# Fitting a nanobody to a pyocin knob domain

The target is a pyocin knob domain-containing protein from Corynebacterium, and the sequence used may be just one domain of it.

Target sequence: MGLRKISEPITTLEQGVDLDTITTTGVYHQNYNVNTSLDLNYPVTSAGLLEVHTPENGAMIYQRYTAFKSGNAFYRGRYMGKWYPWRKILTD

The binder is a 114-residue nanobody, numbered sequentially along its chain rather than by an antibody scheme.

Starting design: QVQLVESGGGLVQAGGSLRLSCAASGSISSFYVMGWYRQAPGKQRELVAAINRLDVTQYADSVKGRFTLSRDNAKNTVYLQMNSLKPEDTAVYYCNVRSRTSYWGQGTQVTVSS

Backbone model:
Amino acid sequence: MGLRKISEPITTLEQGVDLDTITTTGVYHQNYNVNTSLDLNYPVTSAGLLEVHTPENGAMIYQRYTAFKSGNAFYRGRYMGKWYPWRKILTD
Amino acid sequence: QVQLVESGGGLVQAGGSLRLSCAASGSISSFYVMGWYRQAPGKQRELVAAINRLDVTQYADSVKGRFTLSRDNAKNTVYLQMNSLKPEDTAVYYCNVRSRTSYWGQGTQVTVSS
């Protein structure tokens, strides 16, 4: 039995990439604040990590975004072709 | 089907203020991002200000500290308060609201005289 890979490859999100188009299971990183934008469907204008999961043959897509500096996390889903708005994960 | 009604543009002296309004014909609670773009003659349309449902705002560097974006969900309206206006702010200002589809207003002219 081989050892599980400690980390998954992280794909860099290029300038101009709309997060609505990121629908393949994976881990993605936006390295630069200047490349984040609300019109590219980022939840905040901060560099961060995007996690995407598609457990139902792509029928449901889950996105979670963790902002690098603040550590604030946000989540949303897509179901039947419709994205739901980002929500912030709240802590006490 | 969404219709946007923009108002509040016009002619103003440098240093003056204007308040733009954009009223949507549907509930803006269904829109994920709302804001304003502008286009001056011979230039590309540029983002001025945007706000999402989490009240995260984004401003162009050229307007930070002078412009304030806000919204009133009960009135389905977004506002752009523009203070300390400069001739460089002269442009047609377009309201934009987005969900799965992007909807644009027809534009309102803002002219800032020196």

The site consists mostly of target loops: one stretch runs through L38, D39 and P43, another through W83, P85 and R87, with F74 on a strand nearby. All structures and binding outcomes here are computer predictions, not measurements. Each design modifies the working design, the best one so far.

## 1. Are Y32N and R53K predicted to improve binding?

No, they are roughly neutral. In CDR1, N32 loses the tyrosine's hydrogen bond to the target's W83 backbone but still touches P85. In CDR2, K53 rests against P85 as arginine does, so that hydrogen bond seems dispensable. Neither change is kept.

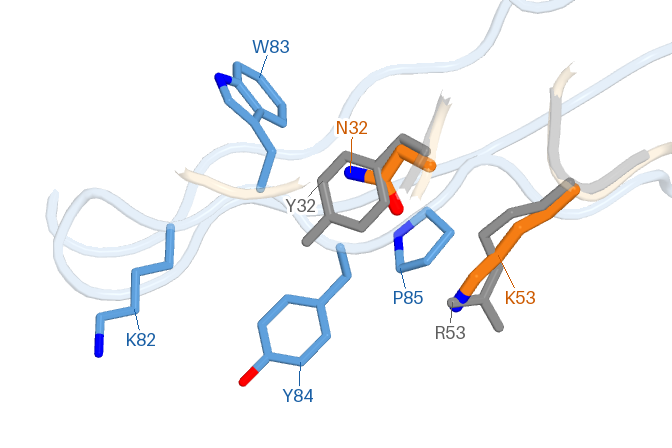
Y32N and R53K beside the target's W83 and P85, with old side chains gray, new ones orange and target residues blue. Each close-up shows one of several predicted models, with close polar atoms joined by dashes; the text counts only contacts that most of the models share.

## 2. How would you describe the predicted impact of S99D?

Negligible, most likely. Neither serine nor aspartate at this CDR3 position makes steady contact with the target, although the binder's R100 picks up a contact with the target's Y84. The working design stays the same.

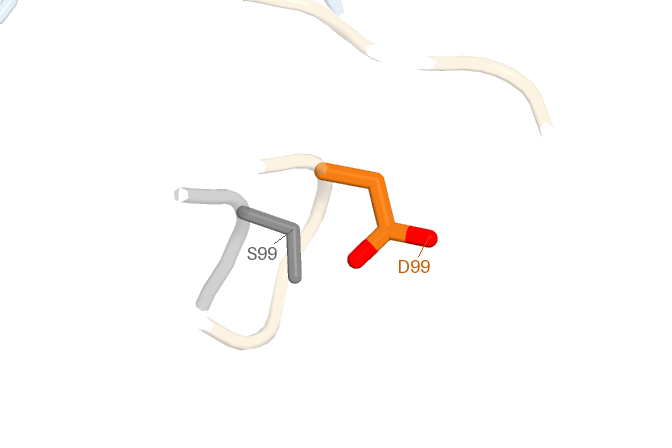
S99D, with no target residue close enough to draw.

## 3. Can the V33F, N52L, Q58L variant out-bind the working design in the model?

No, it falls far short, and the model cannot place it reliably. All three original residues touch the target's L38, and N52 and Q58 also hydrogen-bond to that loop. Leucine side chains cannot form such bonds and phenylalanine may crowd L38, but the effects cannot be separated.

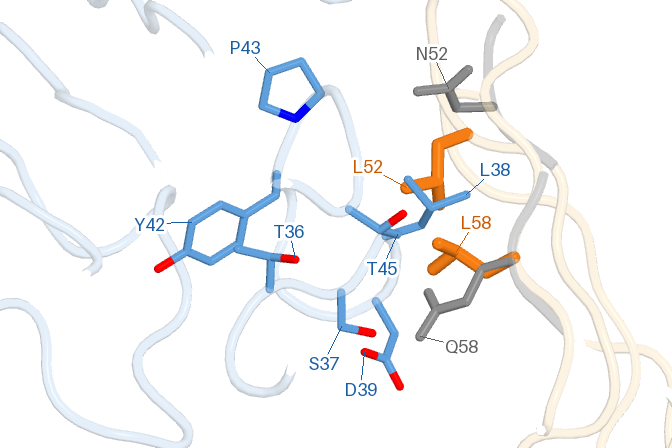
Q58L and N52L laid onto the earlier design's pose, near the target's S37, L38 and P43.

## 4. Would you expect Y32R and Q58L to destabilise the complex?

Yes, it is likely much less stable, with no dependable pose. The binder's Q58 hydrogen-bonds to the target's S37 and the L38 backbone. Q58L recurring here casts suspicion on it, though arginine replacing the ring against the target's P85 may also matter.

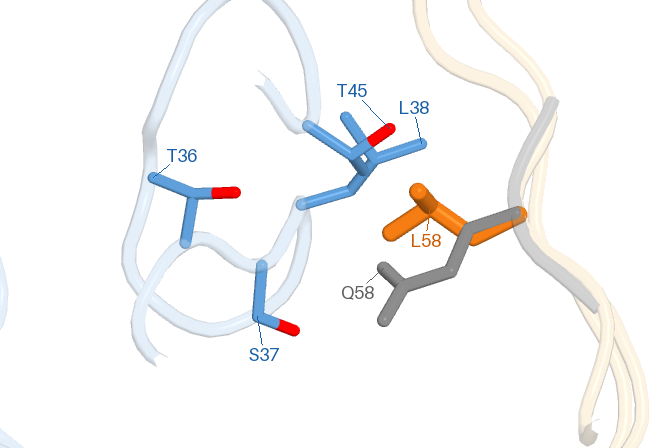
Q58L laid onto the earlier design's pose, beside the target's S37, L38 and T45.

## 5. Are Y32P and V56Y bad news for predicted binding?

Yes, it suffers badly, and no convincing complex emerges. Proline may distort CDR1, while tyrosine may be too large where the binder's V56 meets the target's V44. Either could be responsible.

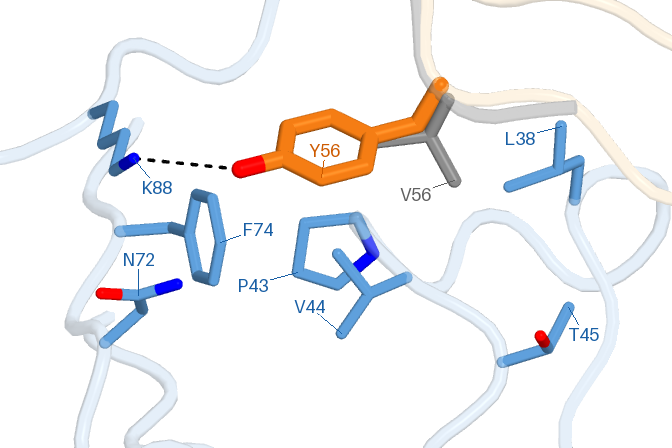
V56Y near the target's P43, V44 and F74.

## 6. Are Y32F and V56T predicted to improve binding?

Yes. F32 gives up tyrosine's hydrogen bond but lies against the target's W83 and Y84 as well as P85. In CDR2, T56 keeps valine's shape and its contact with the target's V44, while adding a hydrogen bond to the P43 backbone. Either or both may help, and the pair enters the working design.

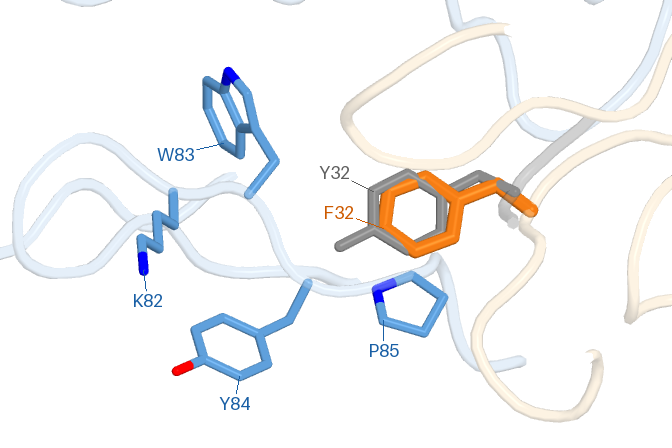
Y32F beside the target's W83, Y84 and P85.

## 7. What impact would R98Y have on predicted binding?

Strongly negative, most likely, with the pose becoming uncertain. In the working design, R98 of CDR3 hydrogen-bonds to the target's L38 backbone and N41. Tyrosine probably cannot reproduce arginine's reach and multiple hydrogen-bond donors. As the only change, it shows how much this position matters to the model.

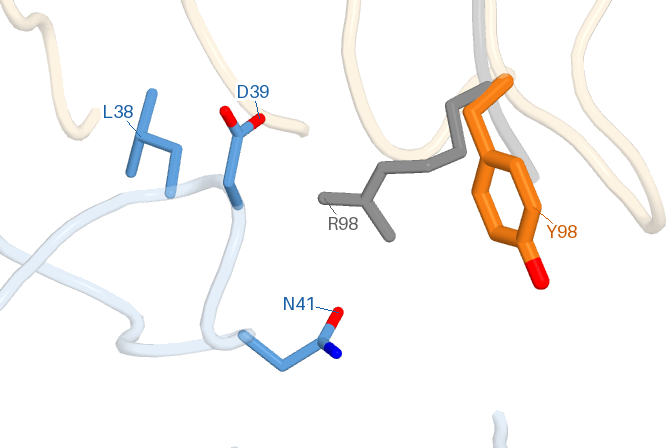
R98Y laid onto the earlier design's pose, near the target's L38, D39 and N41.

## 8. Can the F32D, L54T, R100V variant out-bind the working design in the model?

No, it falls short. D32 touches only the target's P85, losing W83 and Y84. T54 in CDR2 keeps the target's F74 and R87 but trades W86 for K88, and V100 in CDR3 loses arginine's hydrogen bond to the W83 backbone. Reduced coverage of the aromatic residues is a plausible cause, despite added packing between the binder's Y37 and the target's D39.

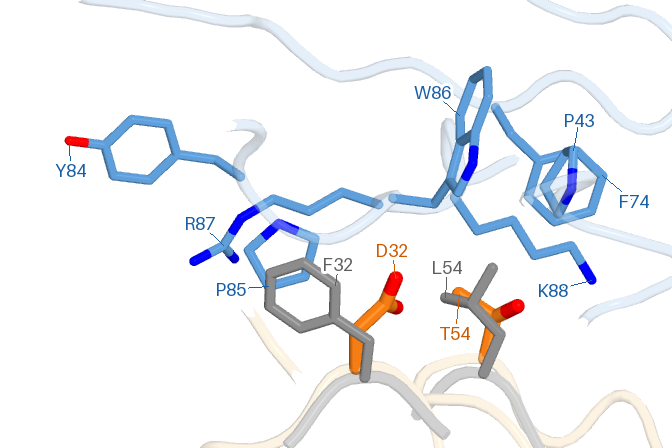
L54T and F32D near the target's F74, Y84, P85 and W86.

## 9. Would you expect I51F, N52V and T56I to destabilise the complex?

Yes, severely, and the model settles on no clear pose. The binder's I51 only grazes the target's L38, but N52 and T56 both hydrogen-bond to the P43 backbone. Their hydrocarbon replacements may leave that backbone unsatisfied, while the bulkier F51 could disturb CDR2 itself.

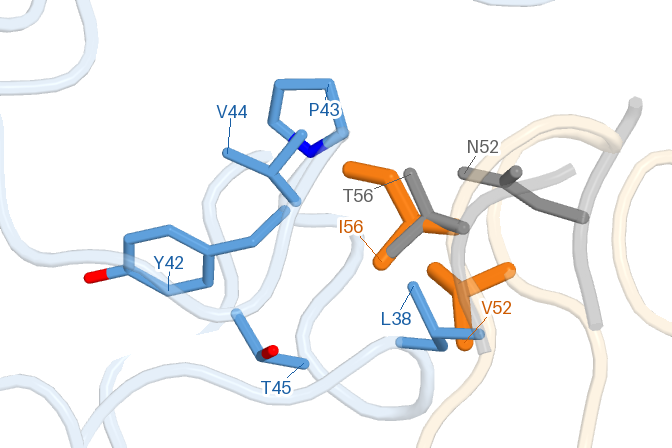
N52V and T56I laid onto the earlier design's pose, near the target's L38, P43 and V44.

## 10. Is L54I bad news for predicted binding?

No, it is good news: predicted binding rises. Isoleucine keeps leucine's contacts with the target's F74, W86 and R87 and adds P43. The two side chains are the same size, so branching closer to the backbone probably suits this largely hydrophobic patch better. I54 is carried forward.

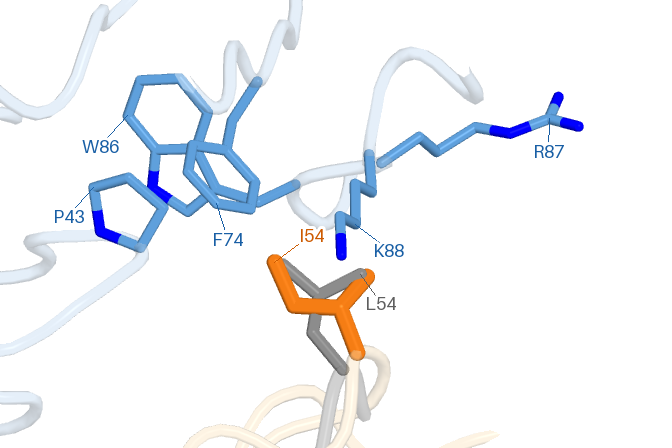
L54I among the target's P43, F74, W86 and R87.

## 11. Are I54L, T56R and R98K predicted to improve binding?

No, they make it far worse, leaving no reliable pose. I54L undoes the previous gain, but earlier designs dock with leucine, so the other changes are likelier causes. R56 replaces a compact hydrogen-bonding partner of the target's P43 with a long, charged chain. K98 retains the positive charge without arginine's flat array of donors.

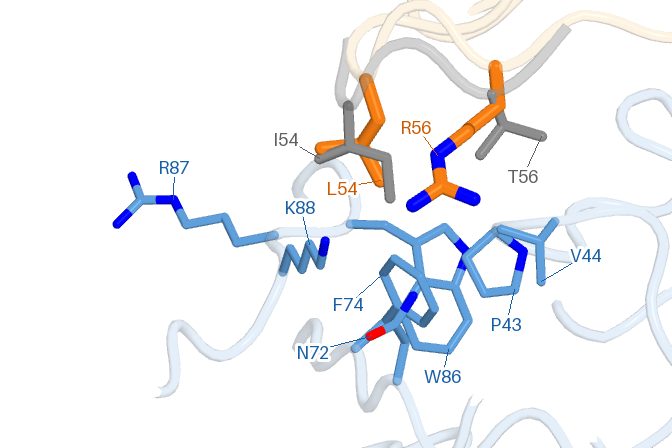
I54L and T56R near the target's P43, V44, F74 and W86.

## 12. How would you describe the predicted impact of V33I and R100I?

Negative, most likely. I33 in CDR1 still touches the target's L38, and I100 still touches K82 but loses the hydrogen bond to the W83 backbone. Meanwhile the binder's R98 exchanges its bond to the target's N41 for a salt bridge with D39. Neither change can be singled out.

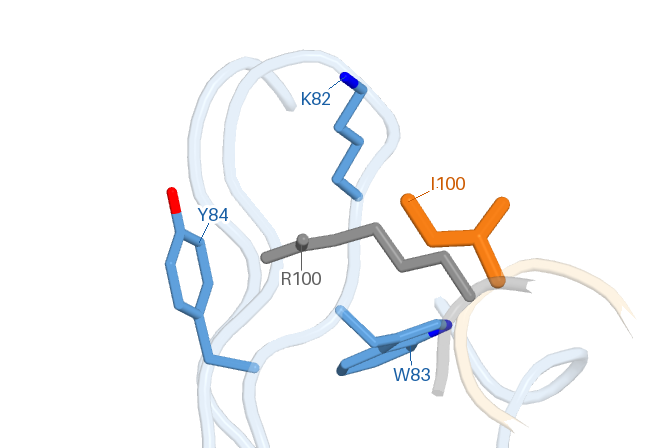
R100I near the target's K82, W83 and Y84.

## 13. Can the R53K, R98H variant out-bind the working design in the model?

No, it falls far short and cannot be docked with confidence. K53 was tolerated in design 1, which points toward H98. Histidine is shorter than arginine and mostly uncharged, so it may fail to reach the target's L38 backbone and N41.

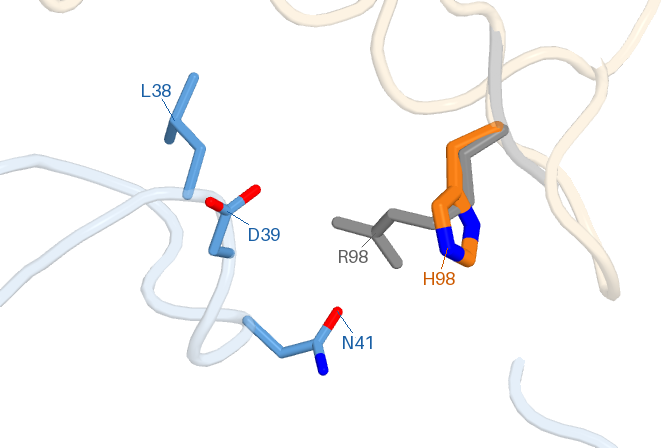
R98H laid onto the earlier design's pose, near the target's L38, D39 and N41.

## 14. Would you expect V33Q and T57S to destabilise the complex?

Yes, it is likely less stable. Q33 still meets the target's L38, but a polar amide may suit leucine less well than valine does. Position 57 in CDR2 hardly touches the target either way. The binder's R100 loses its hydrogen bond to the target's W83 while Q58 regains one to S37, so the contacts give no clear explanation.

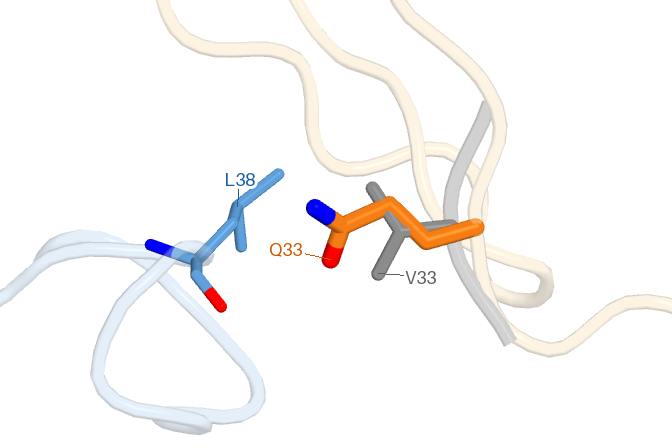
V33Q beside the target's L38.

## 15. Are I54K and Q58S bad news for predicted binding?

Yes, it drops sharply, and the pose is no longer trustworthy. K54 would bring a positive charge to a hydrophobic patch bordered by the target's R87 and K88. S58 may be too short to span the target's S37, L38 and T45 as glutamine does.

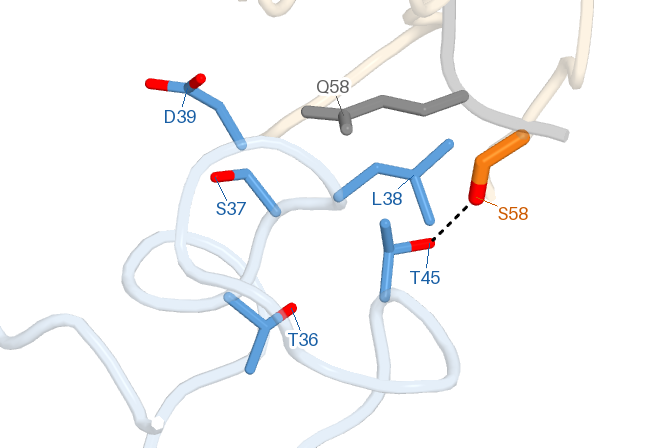
Q58S near the target's S37, L38 and T45.

## 16. Are M34V and S102R predicted to improve binding?

Yes. In CDR3, S102 has no steady target contact, whereas R102 forms a salt bridge with the target's D39. The binder's Y37 also gains packing against D39, and Q58 a hydrogen bond to the target's S37. Position 34 in CDR1 stays off the interface, making the salt bridge the likelier explanation, though V34 could act indirectly. Both are kept.

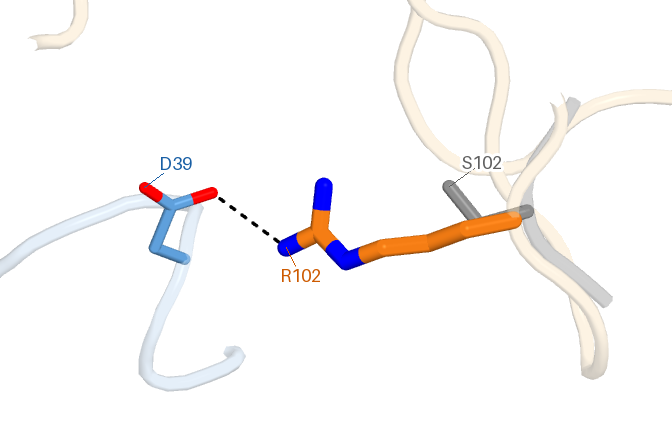
S102R beside the target's D39.

## 17. What impact would Q58E, S99D and R100G have on predicted binding?

Positive, most likely. E58 resembles glutamine in shape and preserves its contacts with the target's S37, L38 and T45. D99 makes no steady contact, and G100 gives up those with the target's K82 and W83, so R100 appears dispensable. The binder's R102 adds a hydrogen bond to the target's D39 backbone, and A50 regains contact with L38. The source of the gain is unclear, and all three changes join the working design.

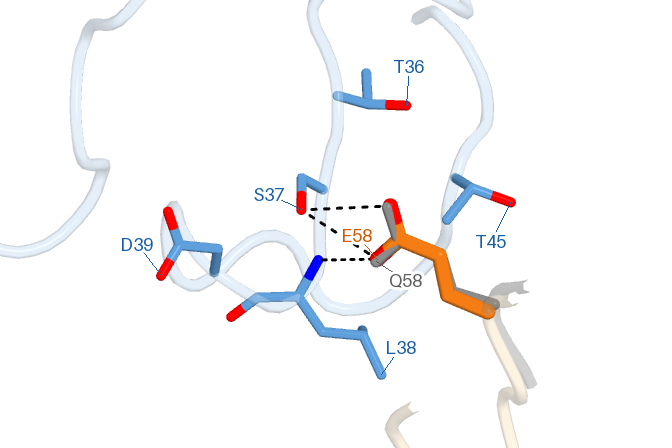
Q58E beside the target's S37, L38 and T45.

## 18. Can the F32Y, I54V, R98G variant out-bind the working design in the model?

No, it falls far short, with no credible pose. Y32 restores a starting residue, and V54 offers less bulk against the target's F74 and W86. G98 removes the arginine that bonds to the target's L38 backbone, making it the leading suspect given design 7.

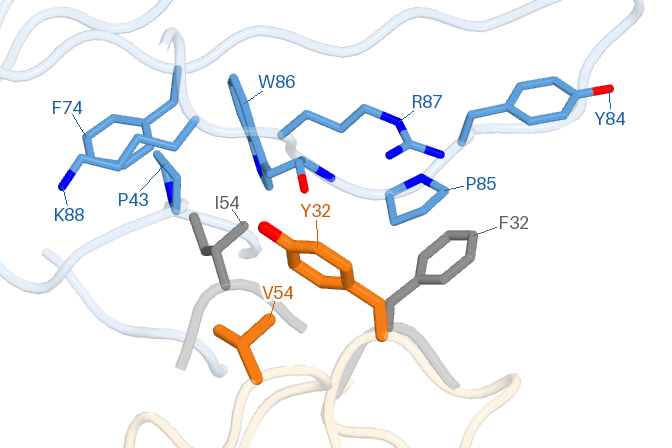
F32Y and I54V laid onto the earlier design's pose, near the target's F74, Y84, P85 and W86.

## What does this target want from a binder?

Design 17 is the best overall, with a confidently modelled interface and far better predicted binding than the start. It carries Y32F, M34V, L54I, V56T, Q58E, S99D, R100G and S102R.

Final design: QVQLVESGGGLVQAGGSLRLSCAASGSISSFFVVGWYRQAPGKQRELVAAINRIDTTEYADSVKGRFTLSRDNAKNTVYLQMNSLKPEDTAVYYCNVRDGTRYWGQGTQVTVSS

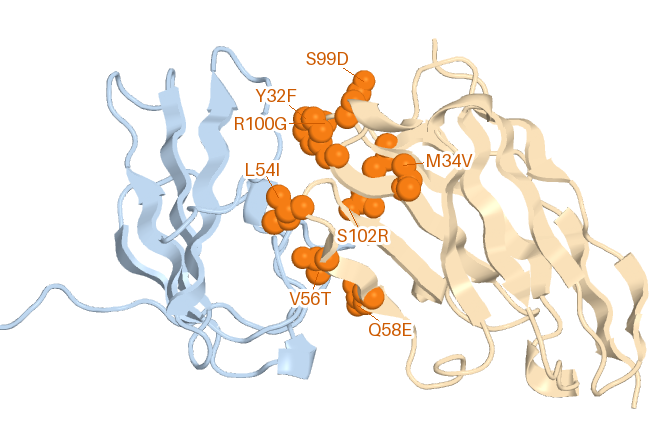
The whole final complex, with the target pale blue, the binder pale orange and side chains that differ from the start as orange spheres.

The predictions favor hydrophobic side chains of the right shape: binder F32 against the target's W83, Y84 and P85, binder I54 against P43, F74, W86 and R87, and the small V33 and A50 beside the target's L38.

They also favor polar partners for the target's loop backbone: binder N52 and T56 for P43, and R98 and a glutamine or glutamate at 58 for L38. The target's D39 is met by the binder's R102 and framework residue Y37. Binder positions 99 and 100 need no direct contact.

Above all, the predictions argue against replacing R98, since every design that does so fares far worse. They also discourage hydrophobic replacements at 52, leucine or serine at 58, large residues at 56, polar ones at 54 and departures from valine at 33, although those warnings all come from combined changes.